# Designing a minibinder against a DUF1788 domain-containing protein

The target is a DUF1788 domain-containing protein from Bacilli.

Target sequence: MRDIAIRMDELKDKINDSKFLANKGLGNEVGFYIFDYDPKDELIVRNYVPNLKKFLERENSNFKVQIFDLYEIILLFFEQRGYLDKNFTMEGKKGSNDLFDKMRKALKIATNNDWIVRYIEEHLEKEAIVFIVGVGKAYPIIRSHVILNNLQTVVEDIPLVLFYPGTYENGKLQLFNKFTDDNYYRAFKITEN

Starting binder sequence: NIPLEIREVFREVMKIVKQGFGFVLAGLYYLLQIFEDKTEKEIEEIFLKYAKTEEEKEKIKKAVKELLKNKDKIEKEFEKIAQ

Co-folded model of the target and the binder:
């Protein structure tokens, strides 16, 4: 992958474009985009995203950038219900696989009642760009192809950028450059490697 | 399963740094991926700037040491789940 600073500068220029902001992006498809990056650059990307939001909102007074962190949304769900300590204890007693399975079931992941998808839909603003972050932090509770598939029916007129620590090539997602996910063909790779 | 001691130490460190790094075993694995090219000292330096007391500094140093000591076990256990 090319230097992360160069790739992030290209990301900024592509988003700060009137065609992209009008939800027509780079083609005639749904406005879903993936910014893939080397996992070792995670903290650089994490620090840059708020600055990109600030820049875009300053340059485009009629638009907001909404950042949804999948991990923070999952954390909110269990924190509100008082289950954080119980989840920690359950892993020790029943193992990590059982914990993650129960967390996915509680959140109703990959169903029509997926709590993460409903949360994003309820907070979605019409004159916005959506940034999805926290993909690496939320794995394996939710997988990127699942969230993209479920969001495409509720995020129809708004550009969306998924920040992905791994590789997106020819519809194939590979998290951490190790875990191949199911394919997702309806997004565009927003910058070249 | 990953020892309770490692899990508790990292839970405490996440409170000190006030940042999320994932859930339990998955969080430990995530840290190994984002710090793959870093030494023990480099990882410590990233987290130590959030420590306010010597007690917190020692918790961070212990957590980083335990993370790297258990690297192979964390990777093996998580990769079984992530298939």
């Amino acid at each position: 992958m090319r230097d992360i600073a160069i790739r992030m500068d290209e990301l900024k220029d592509k988003i700060n474009d009137s065609k992209f902001l009008a939800n027509k992006g780079l083609g005639n498809e749904v406005g879903f985009y993936i910014f893939d990056y080397d996992p070792k650059d995670e903290l650089i990307v994490r620090n840059y995203v708020p600055n990109l939001k600030k820049f875009l909102e300053r340059e485009n007074s009629n638009f907001k950038v909404q950042i949804f962190d999948l991990y923070e949304i999952i954390l909110l769900f269990f924190e509100q219900r008082g289950y954080l300590d119980k989840n920690f204890t359950m892993e020790g007693k029943k193992g990590s696989n059982d914990l993650f399975d129960k967390m996915r079931k509680a959140l109703k992941i990959a169903t029509n009642n997926d709590w993460i998808v409903r949360y994003i839909e309820e907070h979605l603003e019409k004159e916005a760009i959506v940034f999805i972050v926290g993909v690496g932090k939320a794995y394996p509770i939710i997988r990127s192809h699942v969230i993209l598939n479920n969001l495409q029916t509720v995020v129809e007129d708004i550009p969306l950028v998924l920040f992905y620590p791994g590789t997106y090539e020819n519809g194939k997602l590979q998290l951490f450059n190790k875990f191949t996910d199911d394919n997702y063909y309806r997004a565009f790779k927003i910058t070249e490697n | 399963n990953i020892p309770l001691e490692i899990r508790e130490v990292f839970r405490e460190v996440m409170k000190i740094v006030k940042q999320g790094f994932g859930f339990v075993l998955a969080g430990l694995y995530y840290l190994l991926q984002i710090f793959e090219d870093k030494t023990e000292k480099e990882i410590e330096e990233i987290f130590l700037k959030y420590a306010k007391t010597e007690e917190e500094k020692e918790k961070i140093k212990k957590a980083v040491k335990e993370l790297l000591k258990n690297k192979d076990k964390i990777e093996k256990e998580f990769e079984k789940i992530a298939q």

All structures here, and the effect of every sequence change, are computed predictions rather than measurements.

## Design 1: Glu8Asp

Problem: How does Glu8Asp alter the binder's interaction with the target, compared with the starting design, our first template?

Solution: The predicted interaction is essentially unaltered. Glu8, in the binder's first helix, rests against the target's Phe88. Aspartate keeps the charge but is a carbon shorter and only grazes the ring, at no apparent cost. The template stays.

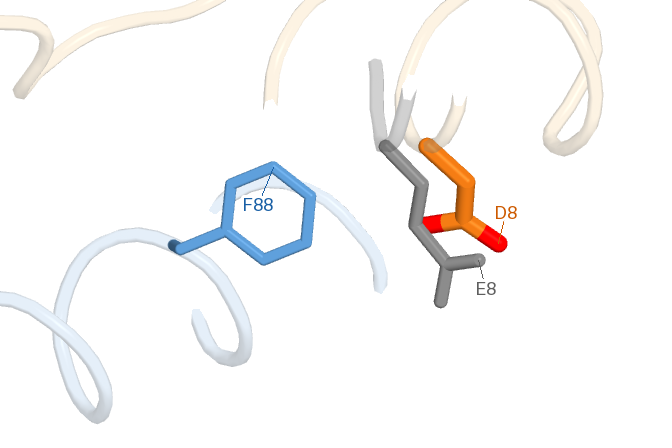
Glu8Asp beside the target's Phe88, with the old side chain in gray, the new one in orange and target residues in blue. Throughout, dashed lines are the polar contacts of just the one model drawn; the text goes by what most predictions agree on, which may be fewer bonds.

## Design 2: Glu8Val

Problem: Were the binder to carry Glu8Val, how would it fare against the template?

Solution: It is predicted to be on par, and is set aside. Valine removes the charge and, like aspartate, hardly reaches the target's Phe88. Neither length nor charge seems important here.

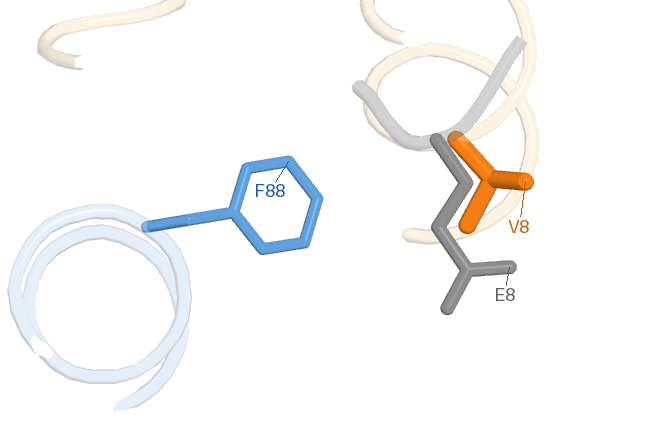
Glu8Val next to the target's Phe88.

## Design 3: Gln19Tyr

Problem: Should the Gln19Tyr variant bind worse than the template?

Solution: No, predicted binding is about the same. Gln19, in the loop after the binder's first helix, hydrogen-bonds to the target's Arg46, while tyrosine finds no lasting partner. That bond appears dispensable, and the template is unchanged.

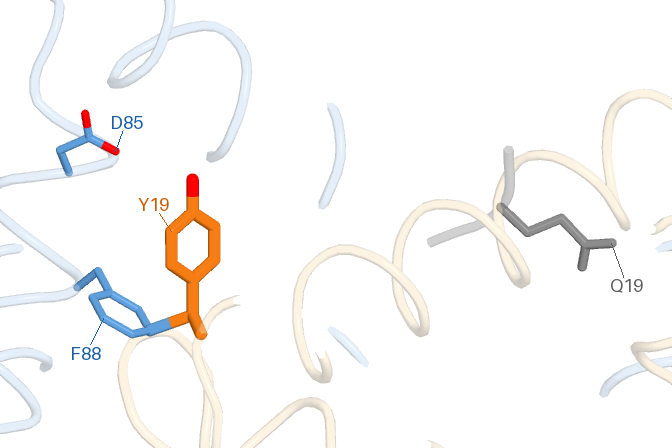
Gln19Tyr with the target's Asp85 and Phe88, the old binder overlaid on the new pose.

## Design 4: Phe78Trp

Problem: Is there reason to worry that Phe78Trp will wreck binding?

Solution: No, the model leaves binding about where it was. The binder's Phe78, in its fourth helix, lies against the target's Tyr139, Pro140 and Phe179. The larger tryptophan also reaches the target's Leu175 and Phe176, while the binder's Ala82 loses touch with Tyr139. This hydrophobic patch seems to accept either ring, so phenylalanine stays.

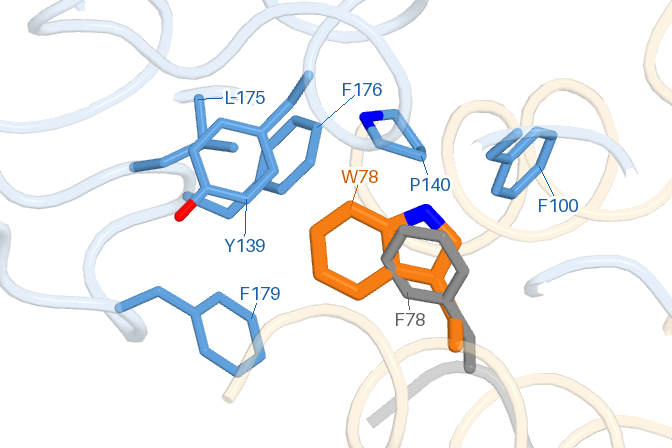
Phe78Trp among the target's Phe100, Tyr139, Pro140, Leu175, Phe176 and Phe179.

## Design 5: Ala82Glu

Problem: What does Ala82Glu do to the interaction?

Solution: It makes no real predicted difference and is not adopted. Ala82, near the end of the binder's fourth helix, sits against the target's Tyr139 and Phe179. Glutamate keeps those contacts, adding a hydrogen bond to Tyr139 and a salt bridge to the target's Arg143. The cost of pulling these polar groups away from water may cancel the gain.

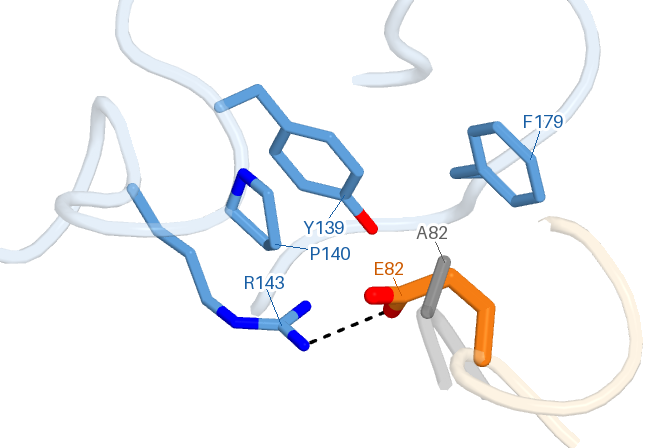
Ala82Glu with the target's Tyr139, Pro140, Arg143 and Phe179.

## Design 6: Gly22Val

Problem: How would a binder with Gly22Val compare with the template?

Solution: It is predicted to bind better, and becomes the new template. Gly22, in the loop leading into the binder's second helix, has no side chain and only brushes the target's Tyr71 and Lys137. Valine nestles against the target's Tyr71, Ile74, Leu75 and Met103, and its backbone hydrogen-bonds to Tyr71.

In the starting design, the binder's Phe23 occupies this hydrophobic pocket, so the loop has rearranged. A compact, branched side chain probably suits the pocket, and replacing flexible glycine may also steady the loop.

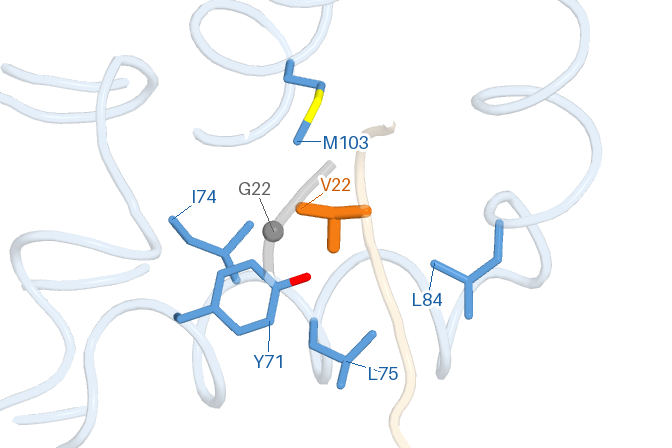
Gly22Val with the target's Tyr71, Ile74, Leu75, Leu84 and Met103, the old binder overlaid on the new pose.

## Design 7: Glu79Phe

Problem: Should we expect Glu79Phe to bind worse than the template?

Solution: Yes, predicted binding is worse, so the substitution is dropped. Glutamate and phenylalanine alike lean on the target's Phe179 from the binder's fourth helix. Elsewhere, the binder's Arg11 and Gln19 even gain bonds to the target's Asp85 and Arg46, respectively. The contacts do not explain the decline.

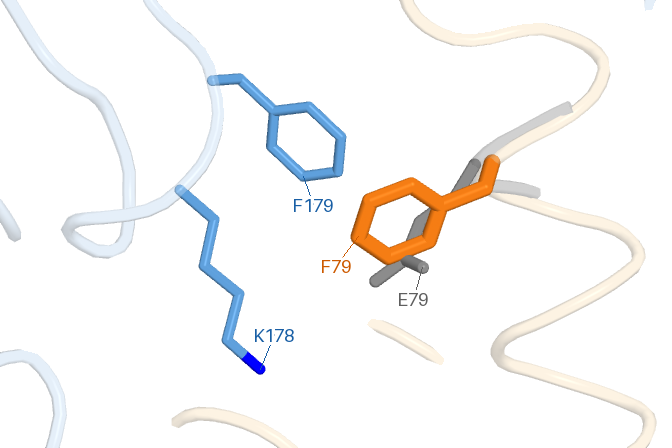
Glu79Phe beside the target's Lys178 and Phe179.

## Design 8: Phe23Ser

Problem: Could Phe23Ser ruin binding?

Solution: No, it is predicted to enhance binding, and it joins Gly22Val in the template. With Val22 next door, the binder's Phe23 lies against the target's Tyr71, Phe100, Met103 and Ile141. Serine keeps only the Phe100 contact but forms a hydrogen bond to the target's Glu91. The binder's Arg11 also regains its salt bridge to the target's Asp85.

With valine filling the pocket, a bulky neighbor may crowd the loop, whereas a small hydroxyl-bearing side chain can fit and pair with the nearby carboxylate.

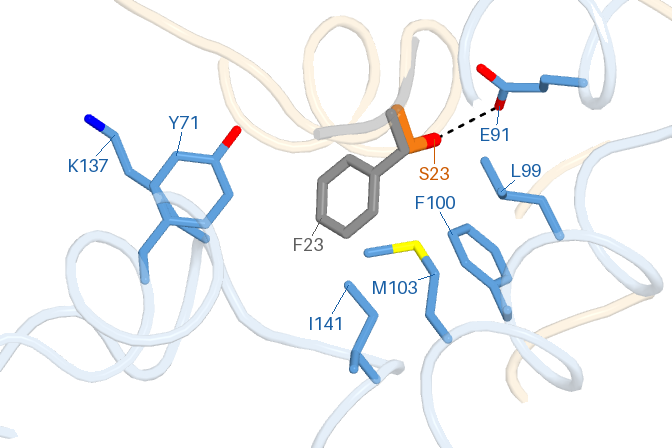
Phe23Ser among the target's Tyr71, Glu91, Leu99, Phe100, Met103, Lys137 and Ile141.

## Design 9: Gln83Glu

Problem: How does Gln83Glu change the interaction?

Solution: The modelled interaction is much the same. Gln83, the binder's last residue, only skims the target's Tyr139, Arg143 and Phe179. Glutamate makes no persistent contact despite the nearby arginine, perhaps because the chain end is mobile. Glutamine stays.

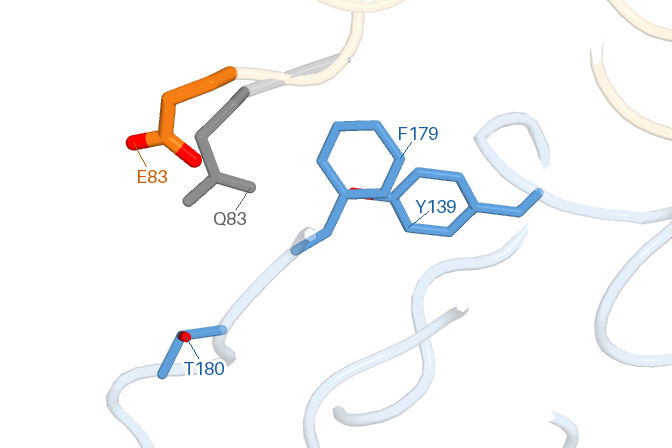
Gln83Glu near the target's Tyr139, Phe179 and Thr180.

## Design 10: Asn1Met

Problem: How would the binder fare with Asn1Met?

Solution: It is expected to match the template, which we retain. At the binder's N-terminus, asparagine scarcely meets the target's Gly92 and Gly95, while the longer methionine settles against them. Glycines have no side chains to enclose it, which may be why the contact adds little.

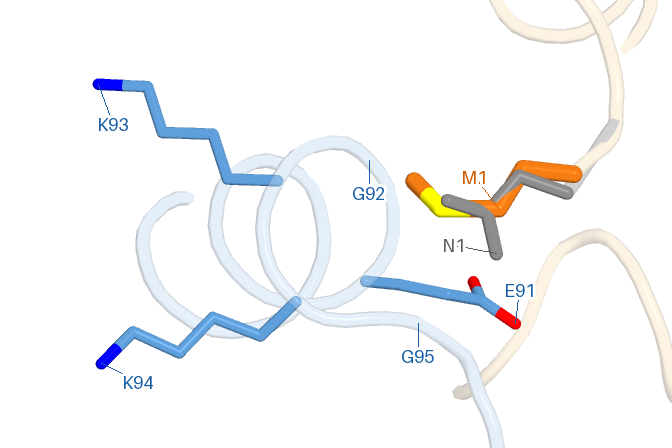
Asn1Met alongside the target's Glu91, Gly92, Lys93, Lys94 and Gly95.

## Design 11: Glu79Ile

Problem: Should Glu79Ile bind less well than the template?

Solution: No, the prediction is about level, and the template stands. In this template, the binder's Glu79 forms a salt bridge with the target's Lys178 as well as touching Phe179. Isoleucine gives up the bridge and keeps the ring contact, suggesting that the charge pair contributes little.

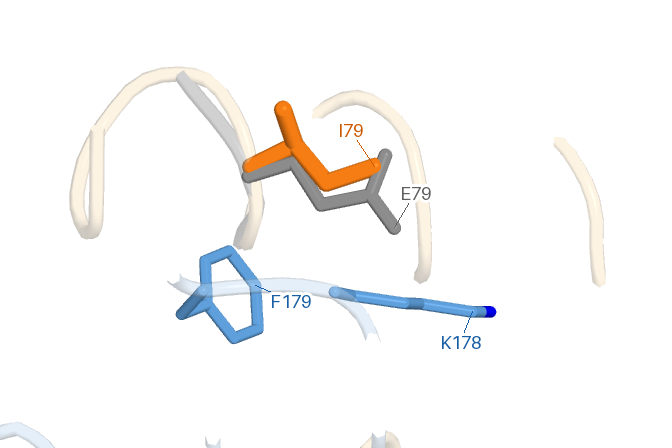
Glu79Ile with the target's Lys178 and Phe179.

## Design 12: Leu25His

Problem: Is Leu25His a threat to binding?

Solution: No, predicted binding holds steady. Leu25, early in the binder's second helix, touches the target's Ser96 and hydrogen-bonds through its backbone to the target's Glu91. Histidine preserves both and adds a hydrogen bond to Ser96, while the binder's Arg11 loses its bridge to the target's Asp85. These changes may offset each other, and leucine stays.

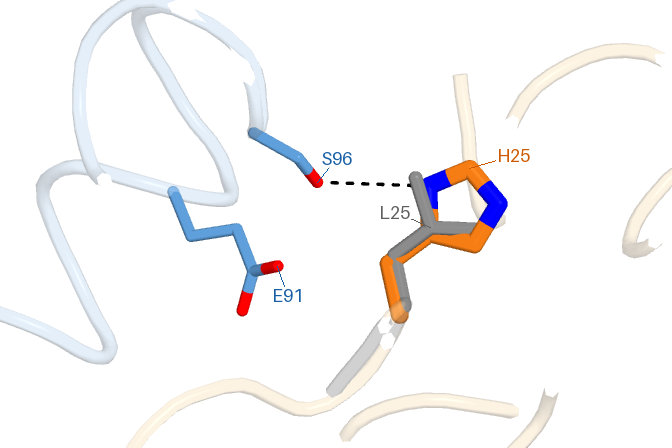
Leu25His with the target's Glu91 and Ser96.

## Design 13: Glu79Lys

Problem: What effect does Glu79Lys have on the interaction?

Solution: The computed interaction is about the same, so it is not carried forward. Lysine reverses the charge and loses the bridge to the target's Lys178, but still lies against Phe179. Since isoleucine is tolerated too, losing the acid is unlikely to explain the phenylalanine result. The bulky ring may be responsible, though that substitution was made on an earlier template.

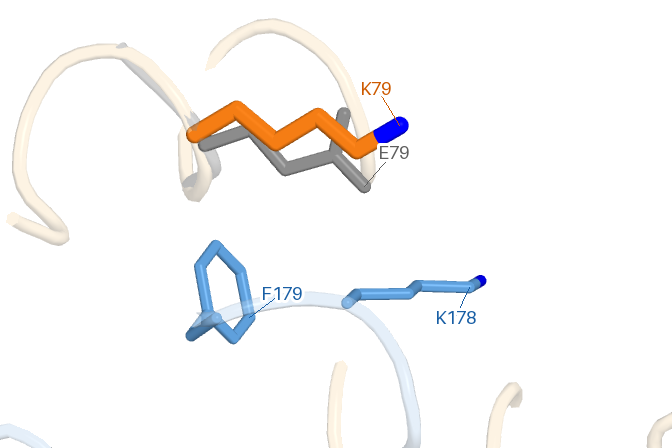
Glu79Lys next to the target's Lys178 and Phe179.

## Design 14: Phe21Tyr

Problem: Where would Phe21Tyr stand relative to the template?

Solution: It is predicted to be on par. The binder's loop residue Phe21, which starts out against the target's Arg46, now rests on the target's Phe88. Tyrosine keeps this aromatic contact, its hydroxyl gains no partner, and the bridge from the binder's Arg11 to the target's Asp85 disappears. We keep phenylalanine.

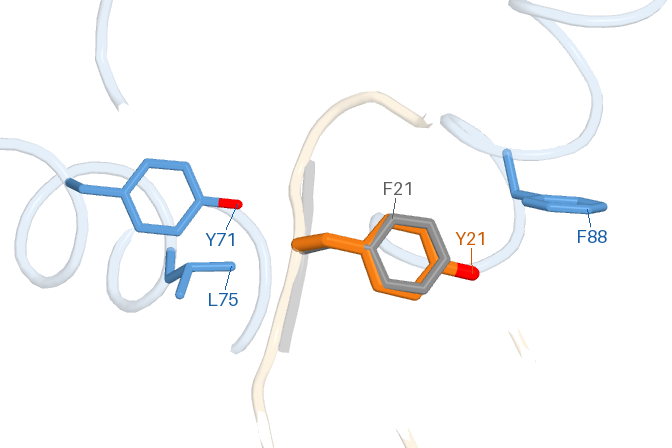
Phe21Tyr near the target's Tyr71, Leu75 and Phe88.

## Design 15: Asp37Gln

Problem: Should Asp37Gln weaken binding relative to the template?

Solution: No, binding is expected to be similar. Asp37, in the loop after the binder's second helix, touches the target's Lys40 without forming a salt bridge. Neutral glutamine does the same, so the charge seems unnecessary. The template is retained.

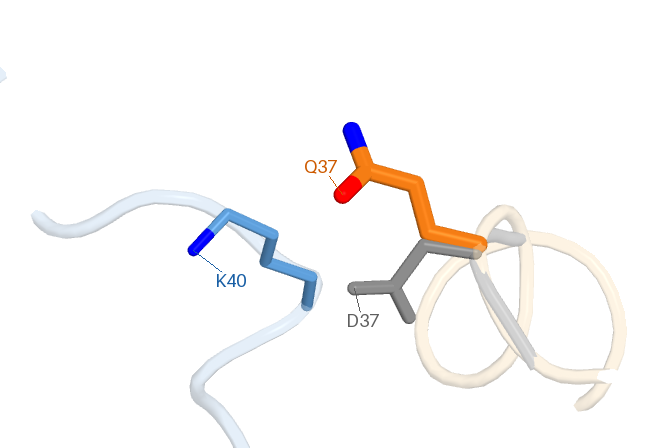
Asp37Gln beside the target's Lys40.

## Design 16: Phe21Ile

Problem: Should we be concerned about Phe21Ile?

Solution: No, it leaves predicted binding about the same and is set aside. Isoleucine trades firm contact with the target's Phe88 for glancing ones with Tyr71, Leu75, Leu84 and Phe88. The binder's Gly20 gains a backbone hydrogen bond to the target's Tyr71, and Val22 picks up the target's Ile74. An aromatic ring appears optional here, perhaps because the loop adjusts.

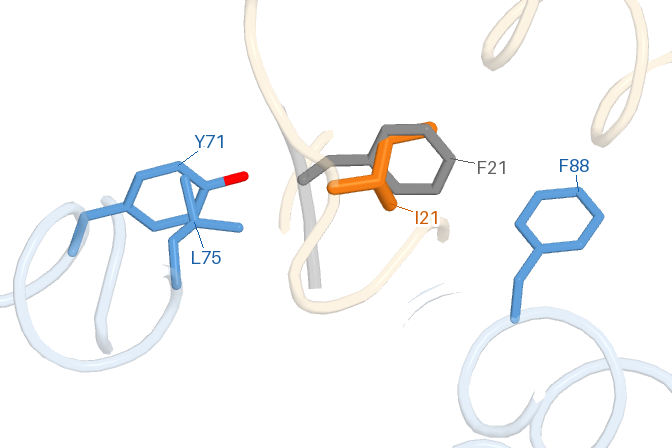
Phe21Ile with the target's Tyr71, Leu75 and Phe88.

## Design 17: Ile46Leu

Problem: How does Ile46Leu affect the interaction?

Solution: The predicted interaction is effectively unchanged. Ile46, in the binder's third helix, meets the target's Leu43, and its isomer leucine does likewise. This hydrophobic contact seems indifferent to branching, so isoleucine stays.

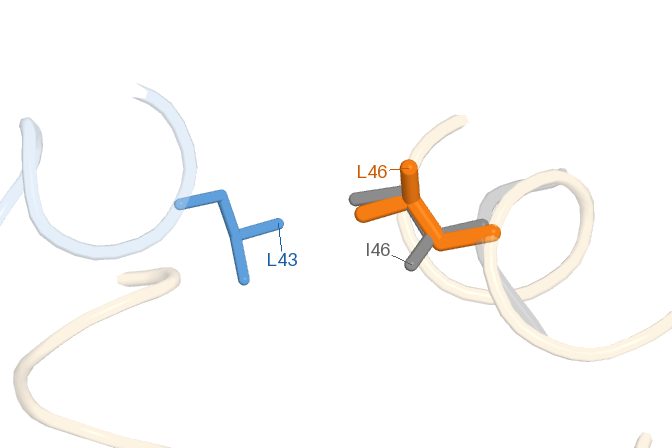
Ile46Leu against the target's Leu43.

## The final design

The best design carries Gly22Val + Phe23Ser. Its predicted binding is far better than the starting design's, and its interface is modelled with confidence.

Final binder sequence: NIPLEIREVFREVMKIVKQGFVSVLAGLYYLLQIFEDKTEKEIEEIFLKYAKTEEEKEKIKKAVKELLKNKDKIEKEFEKIAQ

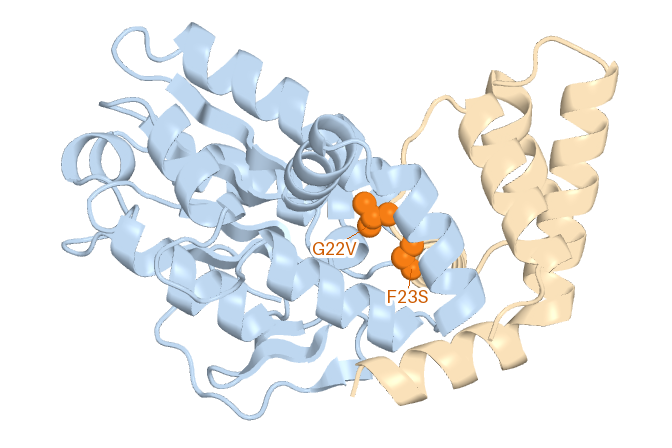
The final complex, with the target in pale blue, the binder in pale orange and the side chains that differ from the start as orange spheres.

## What this target wants from a binder

Above all, the predictions favor a well-fitted loop ahead of the binder's second helix. Position 22 does best with a compact hydrophobe, valine, against the target's Tyr71, Leu75 and Met103. With that in place, position 23 prefers a small hydrogen-bond donor, serine, facing the target's Glu91. That glutamate also pairs with the binder's Arg7 and the backbone of Val24 and Leu25.

Hydrophobic side chains carry much of the remaining modelled interface. The binder's Ala26 and Ile81 meet the target's Phe100, while its Tyr29 and Phe78 cover parts of the patch formed by the target's Tyr139, Pro140, Phe176 and Phe179. The binder's Tyr30 both touches Phe176 and hydrogen-bonds to the target's Glu42. Of these positions, only 78 was varied, and it accepts phenylalanine or tryptophan.

The predictions argue against glycine at binder position 22, phenylalanine at 23 beside Val22, and phenylalanine at 79. Positions 1, 8, 19, 21, 25, 37, 46, 82 and 83 tolerate the substitutions tried, but new contacts at the edges bring no predicted gain.